# A minibinder on the helical face of an HxlR family regulator

The surface covered by the binder was a mostly helical face of an HxlR family transcriptional regulator from Actinomycetes, where leucines and aromatic rings lay among charged side chains. Every structure and binding outcome here was computed; none was measured in an assay.

Target sequence: MTQLGQYTCGLDAAFAVVDGKWKPLILWELQEGPKRFNALHRSLPGVSQKMLTQHLKELQRHGVVHRESYHEVPPRVEYSMTPVGRELLDALEPLGDWATKHIALICEGEAS

Starting minibinder, 64 residues: MLKILRGKSKKEIEEIFKEGAPHFVRAGKEYGFSDKQIEKLFELFYNMALAKAEKEELKKLLNQ

The binder met this face with an N-terminal loop and two helices. Helix 1 lay near target W98 and I103, while helix 2 ran from target L11 toward W28 and E29. A script chose the changes, all of them in the binder. Each candidate was made from the best design so far, called the reference, and compared with it.

## Helix 1 and the N-terminal loop

The first candidate carried F24L, at a helix 1 phenylalanine that rested against target W98, A99 and I103. The predicted effect was positive, and this became the reference. Leucine kept the same partners, and binder A27 gained contact with target W98, though the N-terminal loop lost some contacts. The smaller side chain probably let the helix settle more comfortably on this hydrophobic patch.

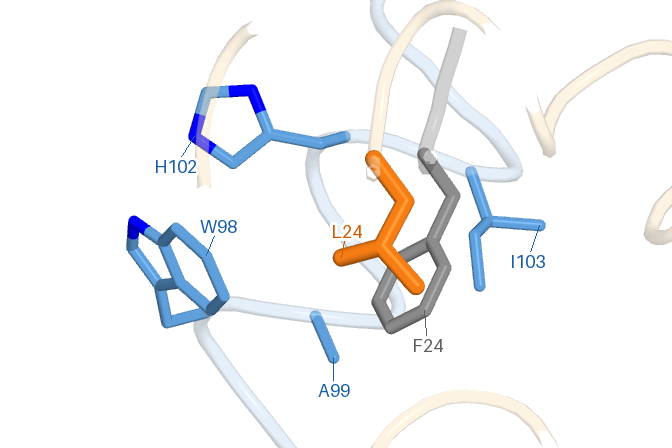
F24L beside target W98, A99, H102 and I103, with the old side chain gray, the new one orange and target residues blue. Each close-up shows one of several predicted models, with close polar atoms joined by dashes; the description keeps to bonds found in a majority of the models.

L5A shortened a loop leucine that only grazed target T100 and A104. It was expected to hurt binding and was set aside. Alanine made no steady contact, and binder I16 lost target I103, although binder I4 moved onto I103 and A104. The leucine may have helped organize the nearby packing.

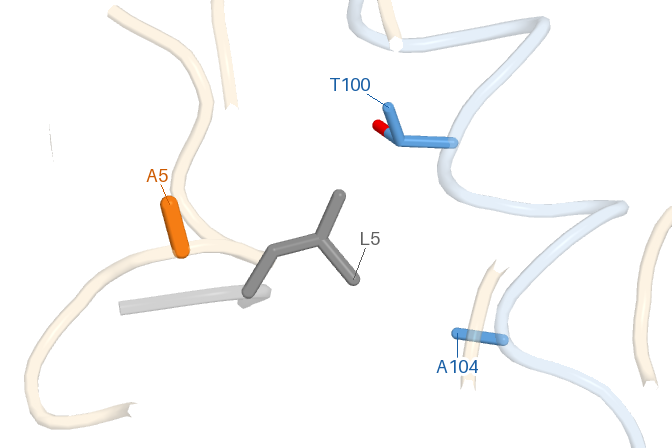
L5A near target T100 and A104.

## The two helices and the turn between them

G32L, F42W, F45L and K55N came together. Binder G32, in the turn, had no steady target contact. In helix 2, F42 brushed target I103, F45 lay on target L95, G96 and A99, and K55 formed a salt bridge with target E29. The predicted effect was strongly negative, with no reliable placement of the binder. A filled glycine site, a lost ring or a lost charge could each have contributed.

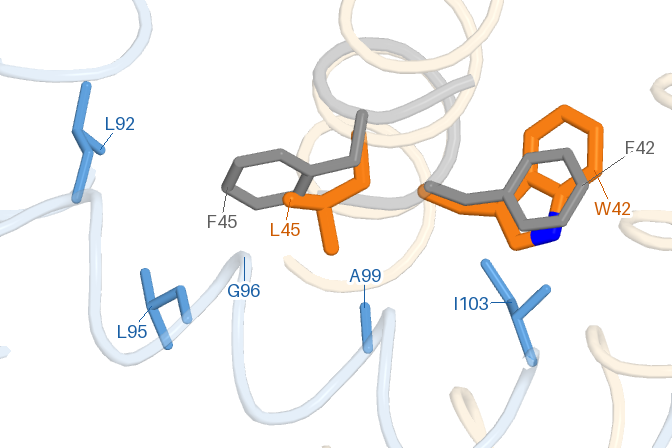
F45L and F42W with target L92, L95, G96, A99 and I103.

H23L replaced a helix 1 histidine that leaned on target I106. Its predicted effect was negative, so the reference stayed. Leucine still reached I106, and binder I4 gained target A104. The contacts did not explain the decline.

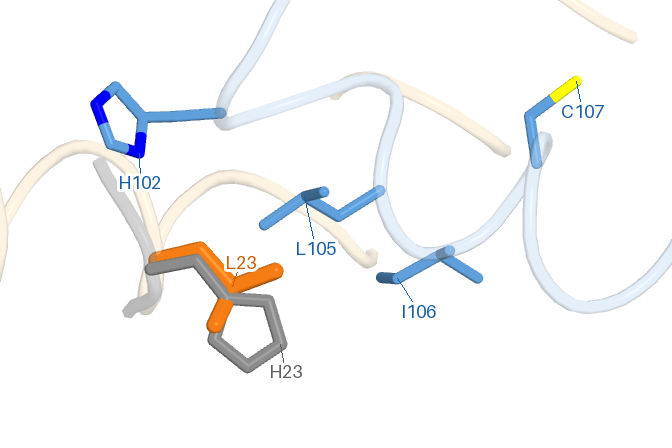
H23L beside target H102, L105, I106 and C107.

A27W and F45W put a tryptophan in each helix. Binder A27 had sat against target W98 and H102, and F45 against target L95, G96 and A99. The pair was expected to hurt badly, and the complex could not be modelled with confidence. Both positions already lay close to the target, so one or both may have lacked room for an indole ring.

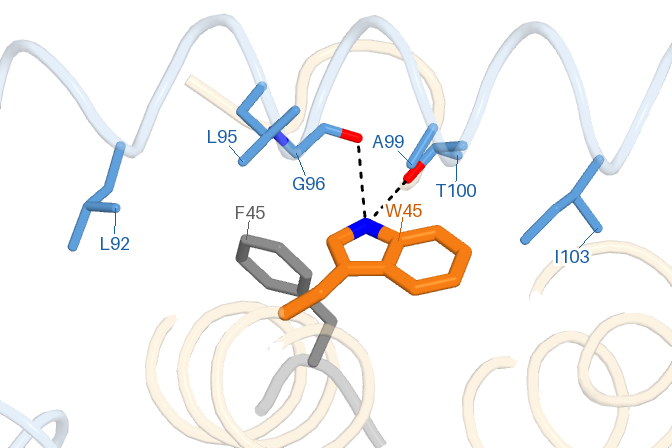
F45W with target L92, L95, G96, A99, T100 and I103.

The next candidate combined I4F, G20R, G28Y and A51V. Binder I4 touched target T100, G20 skimmed target H102 and I103, G28 skimmed target W98, and A51 met target L25. The predicted effect was large and negative, leaving no trustworthy binding arrangement. Every change added bulk, and crowding at the helix 1 glycines was a plausible but unisolated cause.

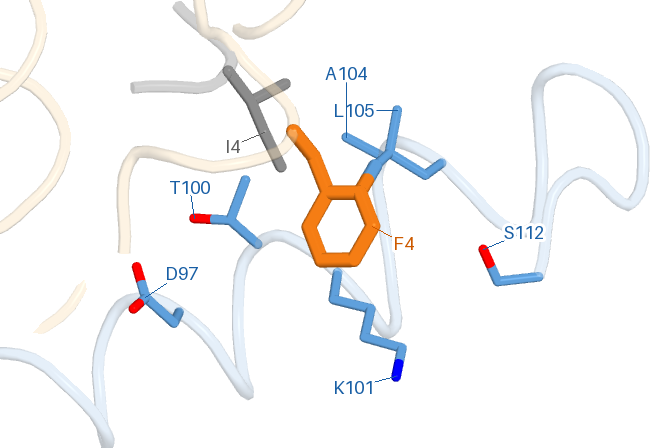
I4F among target D97, T100, K101, A104, L105 and S112.

Y31E exchanged the tyrosine at the end of helix 1, which touched target L4, for a glutamate. This was expected to help, and the candidate became the reference. E31 lay against target W98, while binder L41 gained target L11 and binder K52 gained target W28. Glutamate can rest its methylene groups on a ring with its charge toward water, and removing the tyrosine may also have let helix 2 seat better.

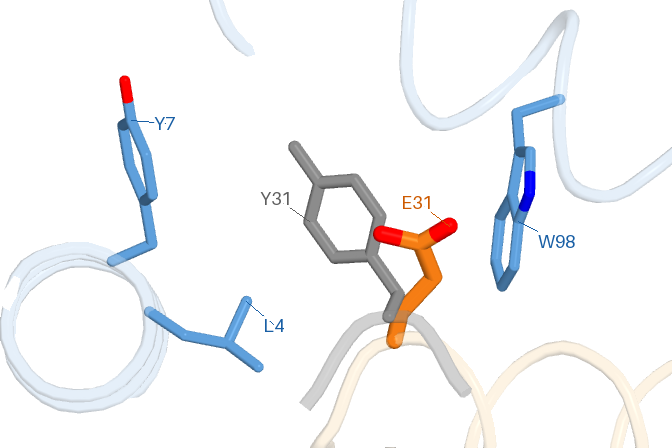
Y31E with target L4, Y7 and W98.

## The hydrophobic middle and its borders

E15K, L24F, M48L and K52Q were made at once. Binder E15 had no steady partner, L24 covered target W98, A99 and I103, M48 lay on target L25 and W28, and K52 also touched W28. Together they were expected to hurt and were not kept. K15 stayed off the target, F24 kept the same partners, L48 met target P24 and W28, and Q52 only grazed W28. Binder A27 lost target W98, reversing its gain in the first candidate, so the restored phenylalanine was a reasonable suspect.

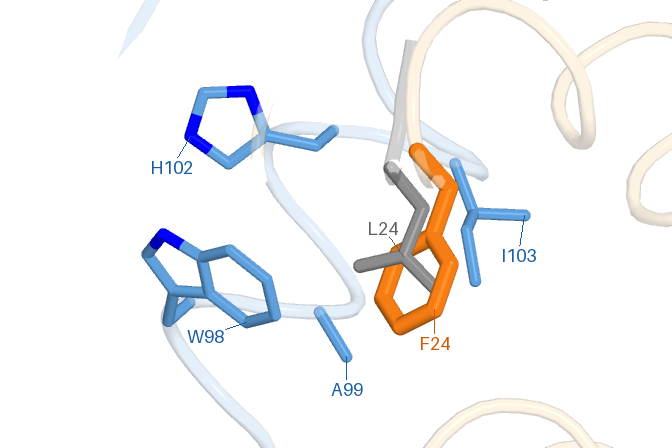
L24F against target W98, A99, H102 and I103.

L44Y enlarged a helix 2 leucine lying against target P24 and L92. The predicted effect was negative, and leucine was retained. Tyrosine kept those partners and added target F15, but binder L5 and I16 lost contacts around target T100, I103 and A104. The ring may have shifted the binder, gaining locally at a cost elsewhere.

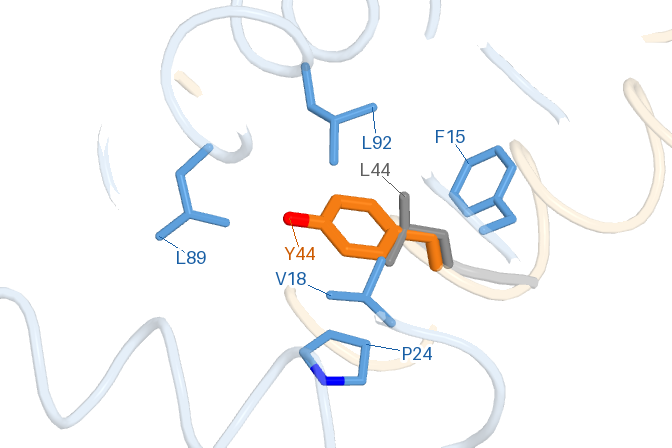
L44Y with target F15, V18, P24, L89 and L92.

G32F altered only the turn glycine, which by then lightly touched target T8. It was expected to hurt severely, and no dependable complex emerged. Glycine allows backbone angles that other residues find costly, so the turn probably needed that freedom or had no space for a large side chain. The earlier candidate containing G32L fitted the same reading.

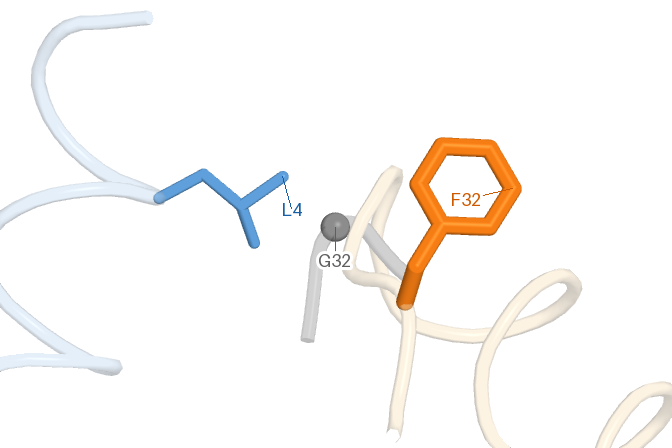
G32F laid onto the earlier design's pose, near target L4.

## Along helix 2

K52Q and E54R were paired toward the far end of helix 2. Binder K52 had rested on target W28, and E54 had just reached target P45. The predicted effect was positive, and both were carried into a new reference. Q52 kept W28, R54 lay more fully against P45, and binder A51 gained W28. Arginine's long chain may have suited the proline, and its charge the nearby target glutamates, but neither change was tested alone.

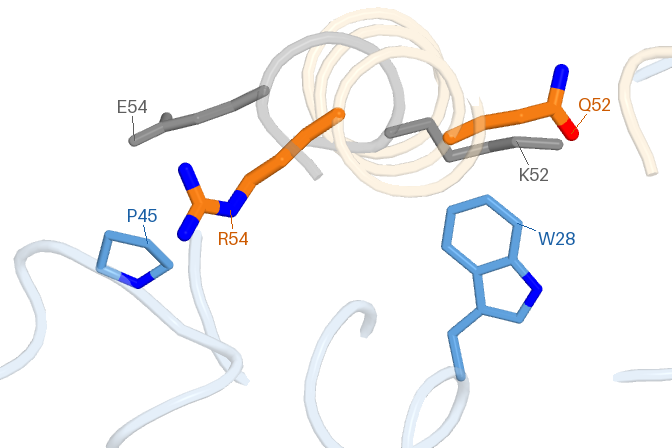
E54R and K52Q with target W28 and P45.

Then came E31R, Q37P, L41N and K55L. Binder E31 hydrogen-bonded to target T2 and touched L4 and W98. Q37 lay on target L11 and hydrogen-bonded to D12 and the T8 backbone. L41 nestled among target L11, F15 and L95, and K55 formed salt bridges with target E29 and E32. The set was expected to hurt greatly, with the binder's position left uncertain. Likely costs included lost polar pairings, a proline within a helix and an amide on a hydrophobic patch.

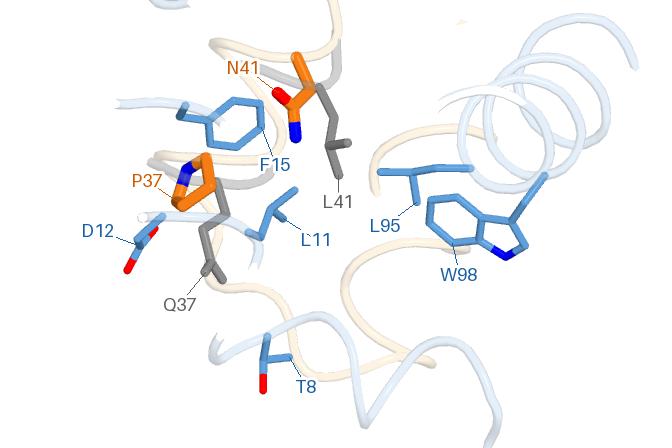
L41N and Q37P laid onto the earlier design's pose, with target T8, L11, D12, F15, L95 and W98.

Another candidate joined E14R, E19D, F42W and A51H. Binder E14 had no steady contact, E19 brushed target I106, F42 brushed target I103, and A51 touched target W28. This combination was expected to help, and all of it entered the reference. R14 and D19 made no steady contacts, and W42 still only skimmed I103. H51 lay against target L25, W28 and E29 and hydrogen-bonded to E29. A ring able both to pack and to donate a hydrogen bond offered the clearest explanation, although the credit belonged to the group.

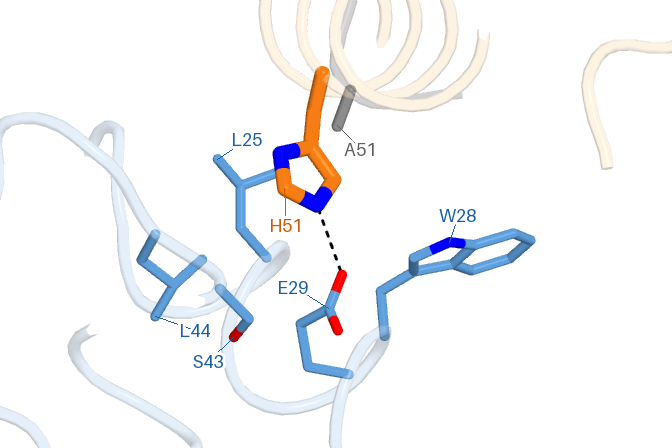
A51H among target L25, W28, E29, S43 and L44.

## Around target F15, P24 and I103

D19I, G28V, K40V and M48G were applied together. Binder D19 had no steady partner, G28 grazed target W98, K40 lay on target F15, and M48 spanned target P24 and W28. The predicted effect was sharply negative, and the binder had no credible placement. Glycine at 48 removed a packing side chain and could have weakened the helix, while valine at 28 may have crowded W98.

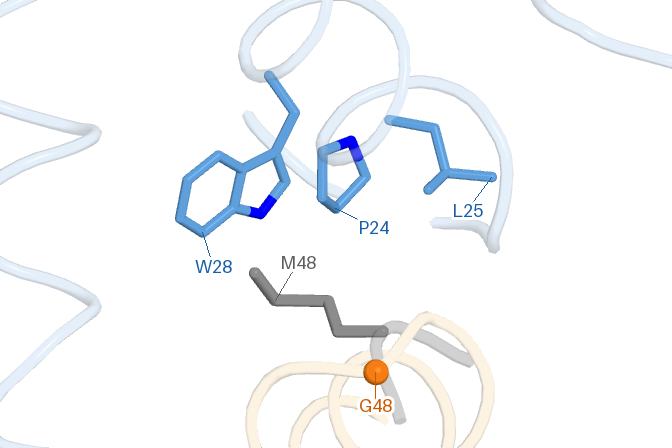
M48G beside target P24, L25 and W28.

K40Q alone replaced the lysine lying across target F15. The predicted effect was about neutral, so the reference was unchanged. Glutamine kept the contact, while binder L44 gained F15, binder F33 gained target Y7 and binder L41 lost target L95. The length of the side chain seemed to matter more here than its charge.

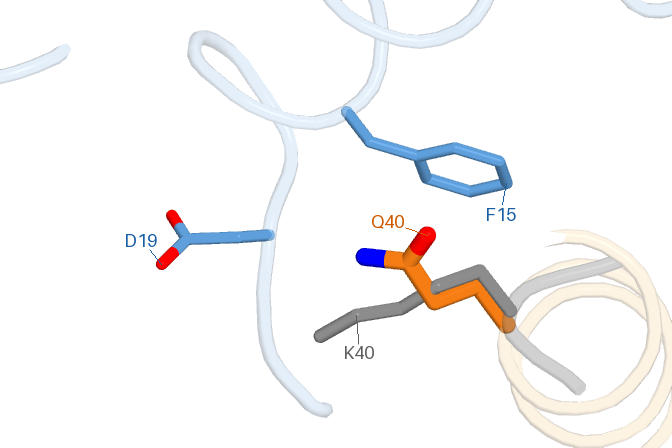
K40Q with target F15 and D19.

I4K was combined with L24F. Binder I4 had lightly touched target T100 and A104, and L24 had covered target W98, A99 and I103. The predicted effect was heavily negative. K4 lay on T100 and F24 kept the leucine's partners, so the contacts did little to explain the size of the drop. Its direction agreed with the earlier preference for leucine at 24, though the lysine could have added to it.

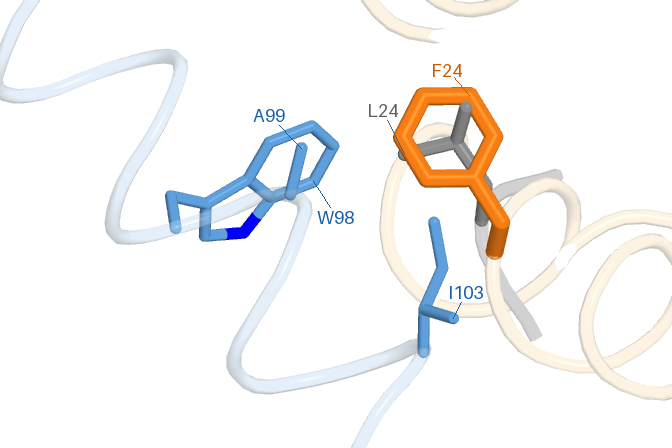
L24F with target W98, A99 and I103.

G20S, L24K, G28K and L44F followed. Binder G20 skimmed target H102 and I103, L24 sat on target W98, A99 and I103, G28 skimmed W98, and L44 met target P24. These were expected to hurt substantially, and no binding geometry could be trusted. Lysines facing the hydrophobic W98 patch were a likely burden, though the other changes could not be cleared.

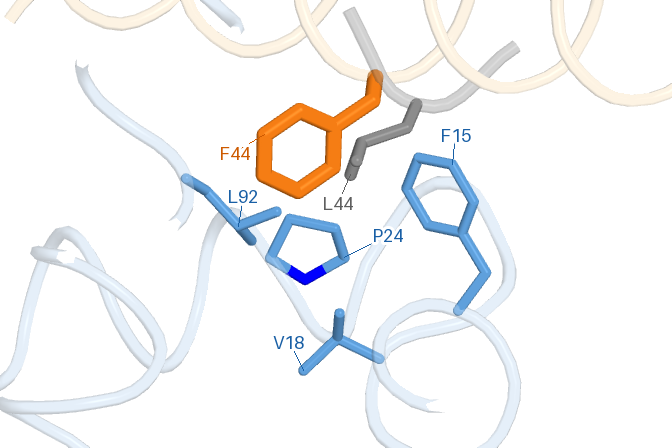
L44F near target F15, V18, P24 and L92.

L41E changed just the leucine enclosed by target L11, F15 and L95. The predicted effect was very negative, with no convincing complex. A carboxylate there would probably give up its water without finding a polar partner. The same need for a hydrophobic side chain fitted the earlier candidate containing L41N.

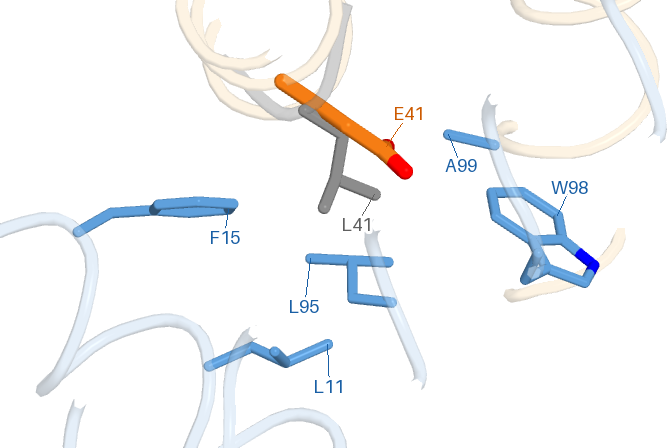
L41E with target L11, F15, L95, W98 and A99.

I16V and F17L trimmed neighboring residues in helix 1. Binder I16 had lain on target I103 and A104, and F17 on I103. The pair was expected to hurt considerably. V16 only brushed I103, L17 still touched it, and binder M1 and L2 lost their contacts with target L92, E93 and G96. The smaller side chains may have loosened both this patch and the support for the N-terminal loop.

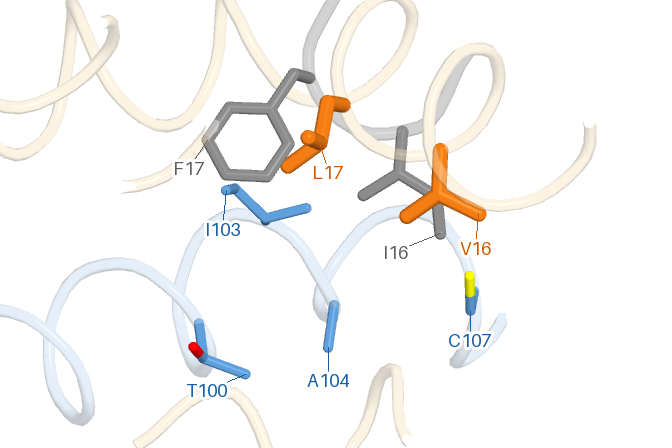
I16V and F17L with target T100, I103, A104 and C107.

## The design and its interface

The best design overall was the reference reached with E14R, E19D, F42W and A51H, which also carried F24L, Y31E, K52Q and E54R. Its predicted binding was far better than that of the start, and its interface was modelled with confidence.

Final sequence: MLKILRGKSKKEIREIFKDGAPHLVRAGKEEGFSDKQIEKLWELFYNMALHQARKEELKKLLNQ

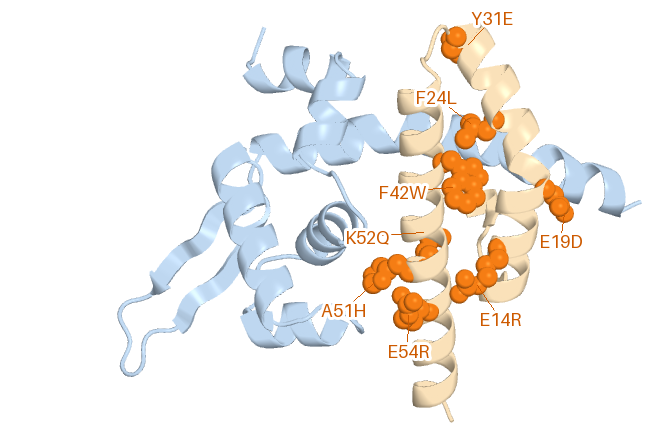
The final complex, with the target pale blue, the binder pale orange and side chains that differ from the start as orange spheres.

The predictions favored a closely fitted hydrophobic center. Binder L41 was best kept nonpolar against target L11, F15 and L95, with F33 and F45 alongside. Leucine was preferred to phenylalanine at binder position 24, facing target W98, A99 and I103, and to tyrosine at 44, facing target P24. Binder I16 and F17 did better at full size on target I103, and M48 covered target P24 and W28, though these were only changed in combinations.

At the rim, the predictions favored side chains that could both pack and carry a polar group. Glutamate beat tyrosine at binder position 31, histidine beat leucine at 23, and lysine or glutamine served at 40. The best design also paired binder Q37 with target D12, H51 with target E29, K55 with target E29 and E32, and R54 with target P45, although their separate contributions remained unresolved.

The changes most clearly disfavored were a charge at binder position 41 and a large residue in place of G32; shortening L5 also carried a predicted cost. Enlarging binder G20, A27 or G28 occurred only in combinations that fared badly, which suggested keeping those positions small so that helix 1 could lie close to the target.